Designing a minibinder against Thymocyte nuclear protein 1

A histidine on a short helical stretch is the landmark of this site on Thymocyte nuclear protein 1 from Mortierellaceae. It has an asparagine and a glutamate for neighbours, and lysines and arginines lie on the surrounding helices and loops. The binder is a helical minibinder of 63 residues. All the structures and binding effects described here are computed, and none has been measured.

The target sequence, which may be one domain of the protein: MKTRSKRQADASGETSGSTEVNTPVAKKIRGIKAVDKPAILKSSKSEQTAEAPKDQNVNGDKADRTSVWLMKSEPDTFSIDDLIKSKDSTSQWDGVRNHEAKNLMKHNMKVGDTILFYHSNTKEPGIVGLAKVAKDSYPDYTAFDPKSPYYDAKSTEDDPRWYMVDVKFDRKLRRVITLKEMQIYKDKELKNMRLLNRGRLSVLPVSNDELDFILKIEQEDKTEE

The starting binder: QLTLEEYKALLKEKAKDMDEDQAFDFLEYIIDHSDGDDEQYNEMLAVVEAVVEAKKAAEEAAQ

The two are predicted to dock like this:
């Protein structure tokens, strides 16, 4: 059952402009009170997390296009090649221990959504491929196992704190679209891209306009600037 | 234990002196040390986002 136990999406980032994080087990905040007084959700109707403008979802999209996400993984822990080699090129995205990222996965991701697979904490961080959400969010059971590097004693089967989705490989990009290259556009086409200002967040909404731009520059040869 | 409104006031005050990553890390710390649900998280997130956006606007105006 265990496919990967090492990927995680905490807030630690890499050192260049937009920060990517290692998959550090020890980065998680050690809360002890949430187990003692589990909060009861008043309503499951309210699925929205951070509020975009009224006519846009959290990804900044107005249309009925599928949503787009960027998900960071350290290639030394779980690379895009590891995803390709997984059964049916599909893997659970376990180990997310940041509440913002978890809430995006829990409340906003849907099967069929597009994922920009991002290699973080490496010499050339960047988007290396596309994937799809293959399964809607469900409790991250690695949080229940004391032997897991992602164990959280405050997460229980009756009151899960952490959630995951399944991710299925779609394709590799023709070339890596590096963080450095995306930074060139930070005041232009990628002005609102959260990757470029939320360095420690490892699951991020992306607009379809931002996706379209990234796929456009993928097809262009990288120029010196 | 603080009330939700006390946590929101604390976040608003402290986030003013933090960079963006620090502000959201502090929010994560507060959530992990409270018994809040996802709705209370969303209320606190909105406070941090508002402070961050105001600081960005002030920085752009100063350039």
């Amino acid at each position: 059952m265990k496919t990967r136990s090492k990927r995680q999406a905490d807030a630690s980032g890499e050192t260049s402009g937009s920060t990517e994080v290692n998959t550090p087990v020890a980065k998680k905040i050690r809360g002890i009170k949430a187990v003692d007084k589990p909060a009861i959700l008043k309503s499951s109707k309210s699925e929205q997390t951070a509020e975009a403008p009224k006519d846009q979802n959290v990804n900044g999209d107005k249309a009925d296009r599928t949503s787009v996400w960027l998900m960071k993984s350290e290639p030394d822990t779980f690379s895009i090649d590891d995803l390709i080699k997984s059964k049916d090129s599909t893997s659970q995205w376990d180990g997310v221990r940041n509440h913002e990222a978890k809430n995006l996965m829990k409340h906003n991701m849907k099967v069929g959504d597009t994922i920009l697979f991002y290699h973080s904490n490496t010499k050339e961080p960047g988007i290396v491929g596309l994937a799809k959400v293959a399964k809607d969010s469900y409790p991250d059971y690695t949080a229940f196992d004391p032997k897991s590097p992602y164990y959280d004693a405050k997460s229980t089967e009756d009151d899960p704190r952490w959630y995951m989705v399944d991710v299925k490989f779609d394709r590799k990009l023709r070339r890596v679209i590096t963080l450095k290259e995306m930074q060139i556009y930070k005041d232009k086409e990628l002005k609102n891209m959260r990757l470029l200002n939320r360095g420690r967040l490892s699951v991020l909404p992306v607009s379809n306009d931002e996706l379209d731009f990234i796929l456009k520059i993928e097809q262009e040869d990288k120029t010196e600037e | 234990q603080l009330t939700l409104e006390e946590y929101k006031a604390l976040l608003k005050e402290k986030a003013k002196d933090m960079d963006e990553d620090q502000a959201f890390d502090f929010l994560e710390y507060i959530i992990d040390h409270s018994d809040g649900d996802d709705e209370q998280y969303n209320e606190m997130l909105a406070v941090v986002e508002a402070v961050v956006e105001a600081k960005k606007a002030a920085e752009e105006a100063a350039q």

That histidine is the target's His99. At the start, the binder's second helix brings Glu28, Ile31 and Asp32 up to it, and Tyr41 joins them from the third helix. To one side, binder Glu20 and Phe24 rest on target Arg198, while Asp21 and Asp25 form salt bridges with target Arg200. Elsewhere, binder Asp38 pairs with target Lys102 and Lys106. Each candidate makes one or more swaps in the best binder so far, the incumbent, and is compared with it.

The first candidate, E39L, is predicted to weaken binding. Position 39 is on the binder's third helix, and neither glutamate nor leucine makes a steady contact with the target there. The binder adopts a different pose, but the contacts do not explain the loss. The starting design remains the incumbent.

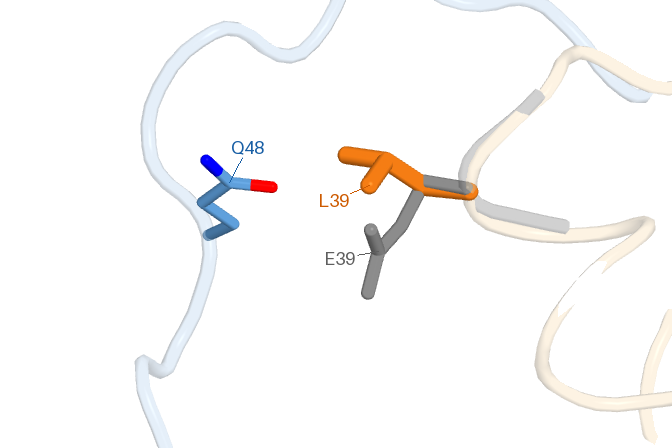
E39L near target Gln48, with the old binder laid onto the new pose; in the close-ups the old side chain is gray, the new one orange and the target's residues blue. In every panel, a dashed line is a polar contact in that particular model; the discussion ignores those that don't recur across predictions.

With I31A+E53D, predicted affinity rises. On the second helix, Ala31 packs against target His99 just as isoleucine did, while position 53 on the third helix stays clear of the target with either acid. The pose changes, and a smaller side chain may let the helix settle more comfortably against the histidine, though the two swaps are not tested apart. Both are carried forward.

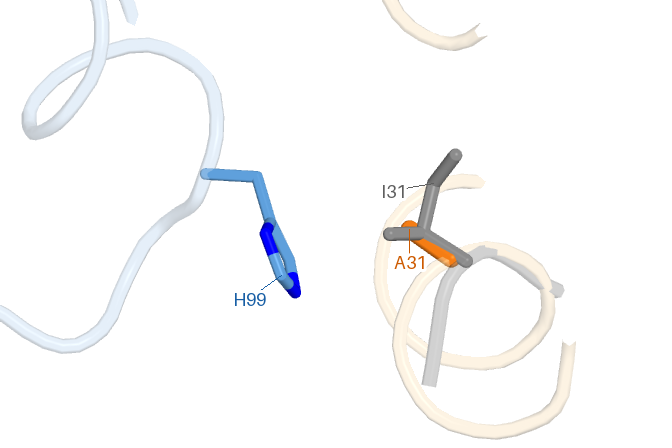
I31A beside target His99, with the old binder laid onto the new pose.

L10I+F24I is predicted to bind far worse. Position 10, on the first helix, has no lasting target contact before or after. On the second helix, Phe24 lay against target Arg198, whereas Ile24 only grazes it in an altered pose. An aromatic ring offers a broad face for an arginine to lie on, which a short branched side chain cannot match. That is a plausible cause, although L10I could also disturb the binder's own packing. The incumbent stays.

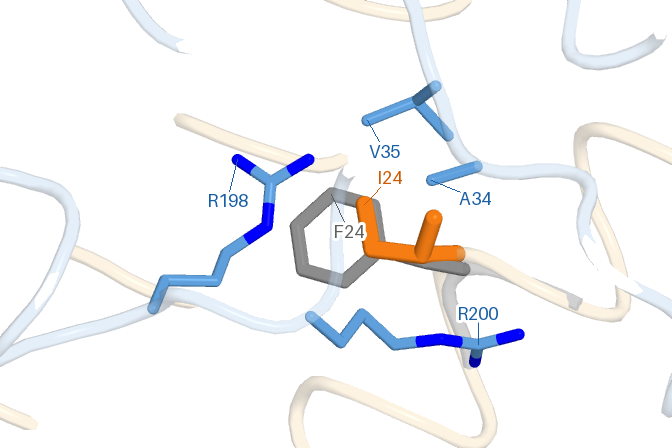
F24I with target Ala34, Val35, Arg198 and Arg200.

E28Y brings a large fall in predicted affinity. Glu28, in the middle of the second helix, packed against target Asn98 and His99 and hydrogen bonded to the His99 backbone. Tyr28 does neither. In a different pose it lies against target Asp36, Lys37, Glu100 and Leu201 and bonds to the Lys37 backbone, and these new contacts do not make up the difference. A carboxylate is a good acceptor for backbone NH groups near the start of a helix, and the bulky phenol probably cannot fill that role. The swap is dropped.

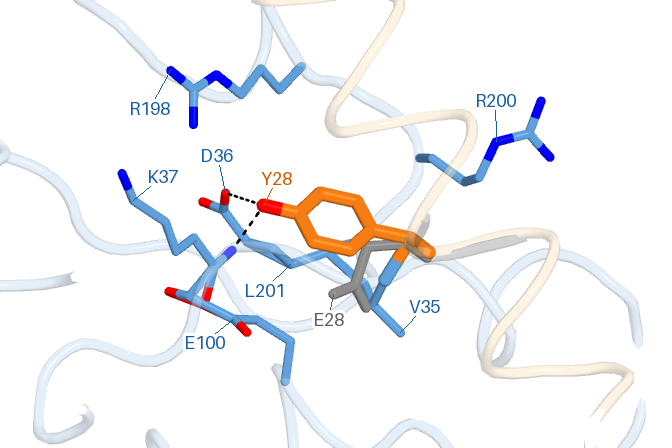
E28Y with target Asp36, Lys37, Glu100 and Leu201 among the residues drawn, and the old binder laid onto the new pose.

Next comes L10I+E28R+Y29D, which is predicted to weaken binding greatly. No reliable pose emerges, so only the old contacts can be read. Binder Leu10 had none, Tyr29 rested on target Ile29, and Glu28 held target Asn98 and His99. Arginine at 28 reverses the charge and cannot accept the same hydrogen bond, which makes it a likely culprit, but the other swaps may share the blame. None is kept.

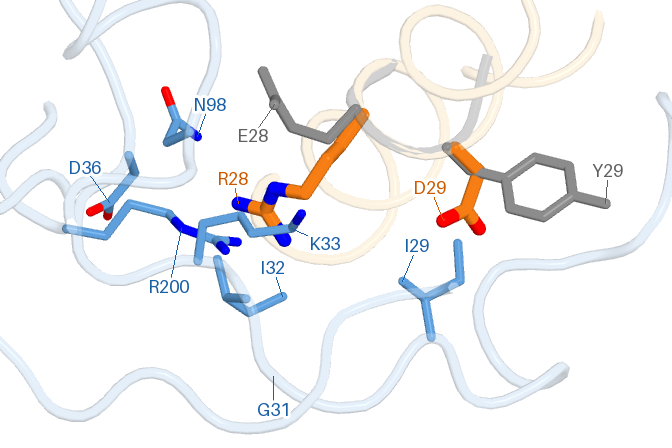
E28R and Y29D laid onto the earlier design's pose, with target Ile29, Asn98 and Arg200 among the residues drawn.

For F26P+E28A+Y29Q, predicted affinity falls steeply, and the model cannot place the binder with confidence. All three swaps lie on the second helix. Alanine removes the carboxylate that met target Asn98 and His99, and glutamine replaces the ring that touched target Ile29. Phe26 had no steady target contact, but proline lacks a backbone NH and tends to break a helix. Any of these could matter, and the set is discarded.

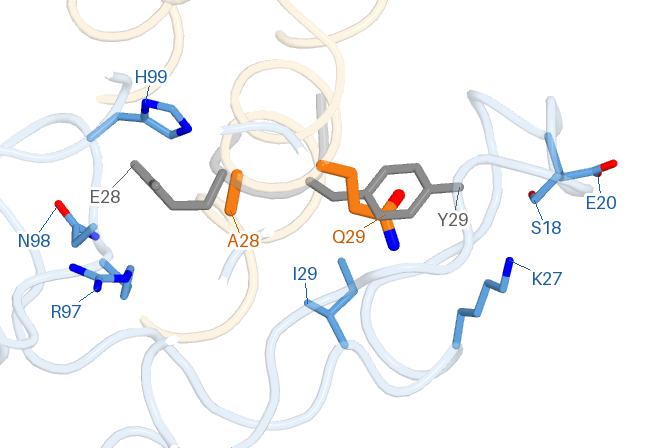
E28A and Y29Q laid onto the earlier design's pose, with target Ile29, Asn98 and His99 among the residues drawn.

L10M+F26L+D32I is predicted to bind much worse, and its placement is also too uncertain to interpret. Of the three binder positions, only 32 had a steady hold on the target. Asp32 hydrogen bonded to His99 and formed a salt bridge with Arg161, while its backbone bonded to Lys154. Isoleucine can supply neither side-chain interaction. That loss is the natural suspect, though the changes at 10 and 26 could affect the fold. The incumbent is unchanged.

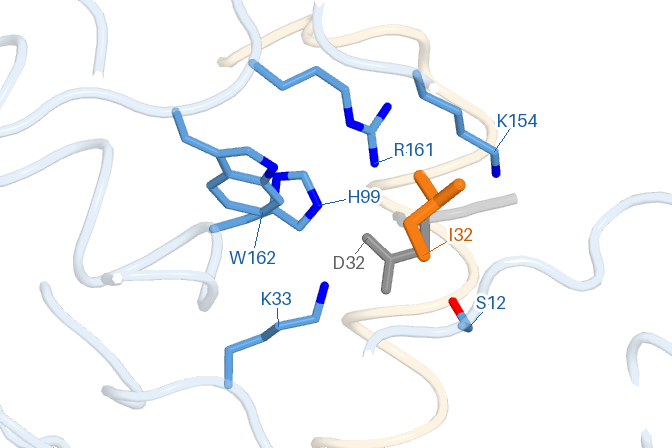
D32I laid onto the earlier design's pose, with target His99, Lys154 and Arg161 among the residues drawn.

G36L is predicted to strengthen binding. The position lies in the loop between the binder's second and third helices, and neither residue touches the target steadily. The pose shifts: binder Asp38 gains packing against target His107, and binder Glu49 gives up a salt bridge with target Arg198. Glycine is very flexible, so leucine may help indirectly by restraining the loop that leads into Asp38. This candidate becomes the incumbent.

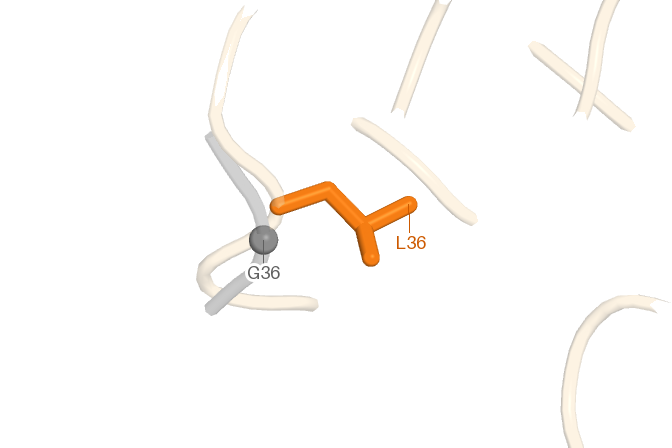
G36L, with no target residue close enough to be drawn.

D38R sends predicted affinity sharply down. Asp38, early in the third helix, formed salt bridges with target Lys102 and Lys106, packed against Asn103 and His107, and hydrogen bonded to His107. With arginine there is no trustworthy pose. This is a single swap, and the likely reason is simple: a long cation now faces two lysines that a compact anion had suited well. Aspartate stays.

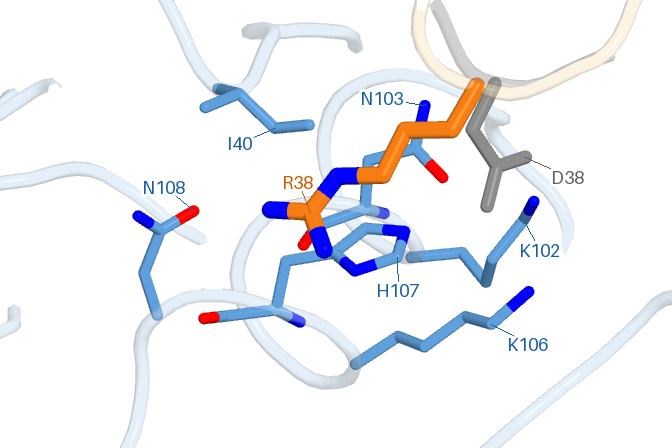
D38R laid onto the earlier design's pose, with target Lys102, Asn103, Lys106 and His107 among the residues drawn.

E28S+N42A+L45N is predicted to weaken binding by a wide margin. The pose is different, and Ser28 has no steady contact, presumably being too short to reach target Asn98 and His99. On the third helix, Asn42 only brushed target Asn103, and Ala42 now packs against target Leu41. Leu45 lay against target Glu100, while Asn45 makes only glancing contact with it and with target Val35. Contacts are thus lost at both 28 and 45, and their effects cannot be separated. The set is not carried forward.

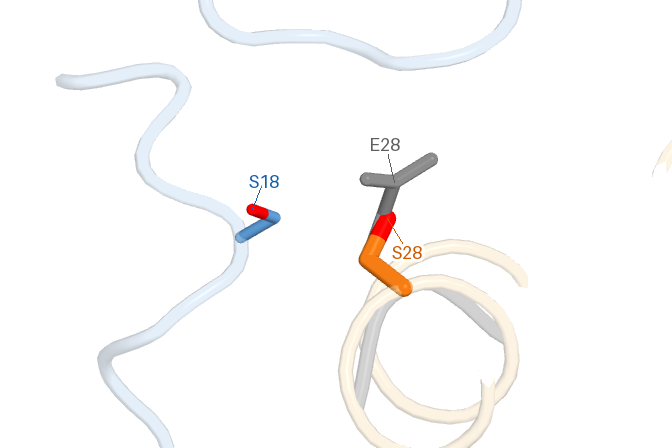
E28S near target Ser18, with the old binder laid onto the new pose.

F24Y+E39N+Y41F is predicted to bind better. Tyr24 keeps an aromatic ring on target Arg198, and Asn39 stays off the target as glutamate did. Phe41 still packs against target His99 and Glu100, though it lacks the hydroxyl that bonded to the Glu100 backbone. That bond appears dispensable in this combination. The pose changes, and the contacts do not reveal which swap brings the gain. All three pass into the new incumbent.

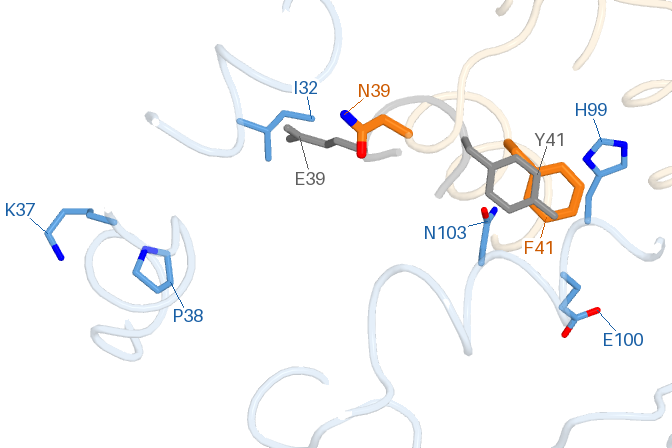
Y41F and E39N, with target His99, Glu100 and Asn103 among the residues drawn.

Predicted affinity falls with Y24F+L36P+F41Y. Phe24 still rests on target Arg198, Pro36 just brushes target Ile40, and Tyr41 keeps its packing while regaining the bond to the target's Glu100 backbone. As the pose shifts, binder Asp35 picks up a salt bridge with target Arg161. Binder Glu28 moves away from the like charge of target Glu100 but loses its hydrogen bond to Asn98. That lost bond, or a loop reshaped by proline, may outweigh the gains. The incumbent holds.

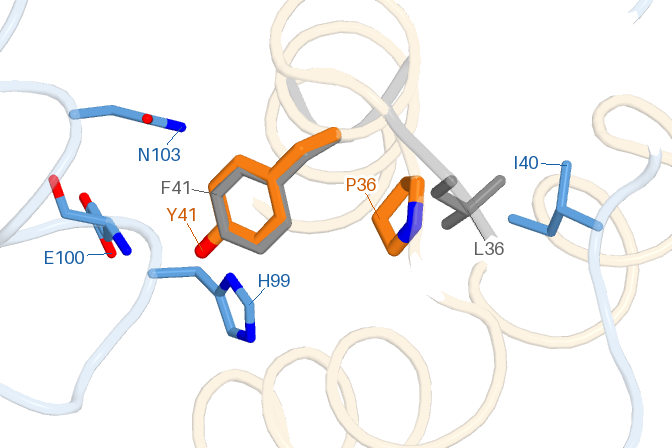
F41Y and L36P with target Ile40, His99, Glu100 and Asn103, and the old binder laid onto the new pose.

E20R+Y24F leaves predicted affinity about the same. On the second helix, Glu20 had only a light touch on target Asn197 and Arg198, and Arg20 packs against Asn197 in a shifted pose. Phe24 lies on Arg198 as tyrosine did. Unless the two swaps cancel, this suggests that position 20 is tolerant and that the ring at 24 matters more than its hydroxyl. With no gain, the incumbent is retained.

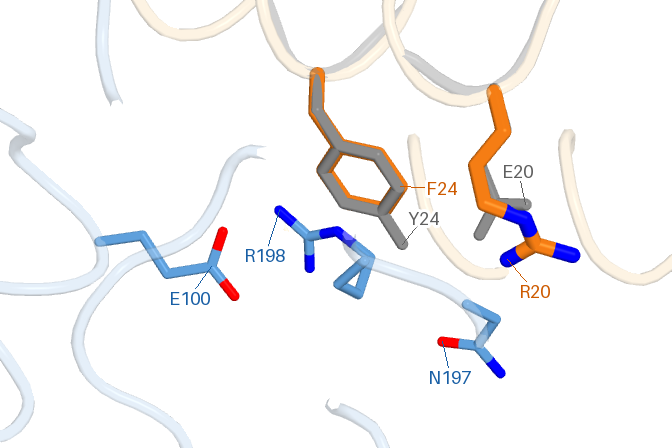
Y24F and E20R with target Glu100, Asn197 and Arg198, and the old binder laid onto the new pose.

E28K+A31P is predicted to bind far worse, and no convincing pose is found. In the incumbent, Glu28 hydrogen bonds to target Asn98 and to the backbone of His99 and Glu100, although it sits close to the Glu100 carboxylate. Lysine would remove that repulsion, but it cannot accept those backbone bonds. Proline replaces the alanine that touches target His99 and may also kink the second helix. Either change could be enough, and neither is kept.

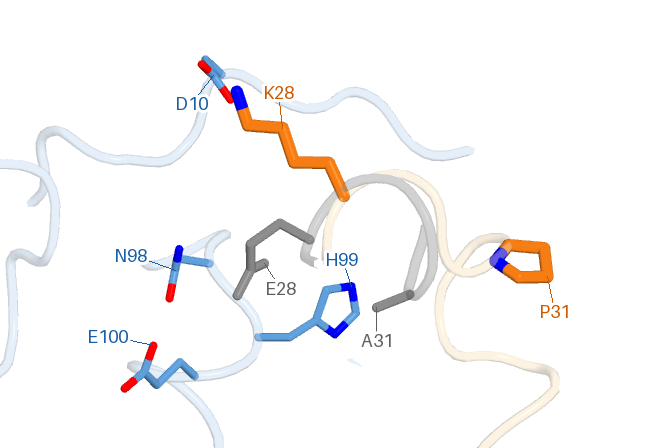
E28K and A31P laid onto the earlier design's pose, with target Asn98, His99 and Glu100 among the residues drawn.

D21L+D37Q+F41H produces a large drop in predicted affinity. On the second helix, Leu21 still packs against target Arg200 but cannot form aspartate's salt bridge. In the loop, Gln37 grazes target Ser46, where Asp37 had no steady contact. His41 keeps the packing on target His99 and Glu100 with a smaller, more polar ring, and the pose shifts. The missing salt bridge is the clearest loss, though no swap is isolated. The incumbent stands.

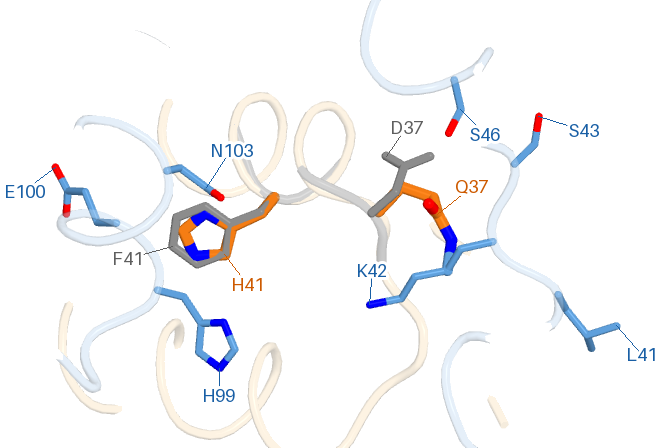
F41H and D37Q with target Ser46, His99 and Glu100 among the residues drawn, and the old binder laid onto the new pose.

The best design overall combines I31A+E53D, G36L and F24Y+E39N+Y41F. It is predicted to bind far better than the starting binder, and its interface is modelled with confidence.

Its sequence: QLTLEEYKALLKEKAKDMDEDQAYDFLEYIADHSDLDDNQFNEMLAVVEAVVDAKKAAEEAAQ

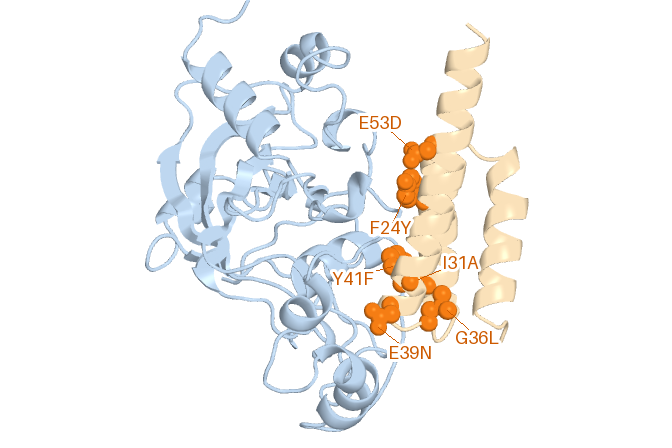
The whole final complex, with the target pale blue, the binder pale orange and the side chains that differ from the start shown as orange spheres.

For this target, the predictions favor a binder that places acidic side chains precisely. Glu28 bonds to target Asn98 and the backbone of His99 and Glu100, and Asp38 meets target Lys102, Lys106 and His107. These two have the firmest support, since a single swap at either greatly weakens predicted binding. Asp32 reaches target His99 and Arg161, and Asp21 and Asp25 pair with target Arg200, although the evidence for 21 and 32 comes from combined swaps and 25 is never varied.

Among those acids, the predictions favor an aromatic ring at binder position 24 against target Arg198, and phenylalanine at 41 against target His99 and Glu100. A small alanine at 31 suffices beside His99, and Leu45 adds packing on Glu100. Away from the contact surface, leucine is preferred to glycine at loop position 36. The changes to avoid, going by these predictions, are a positive charge at 38, any of the tried replacements for Glu28, hydrophobic residues in place of the acids at 21, 32 or 39, loss of the ring at 24 and, more tentatively, proline in the second helix.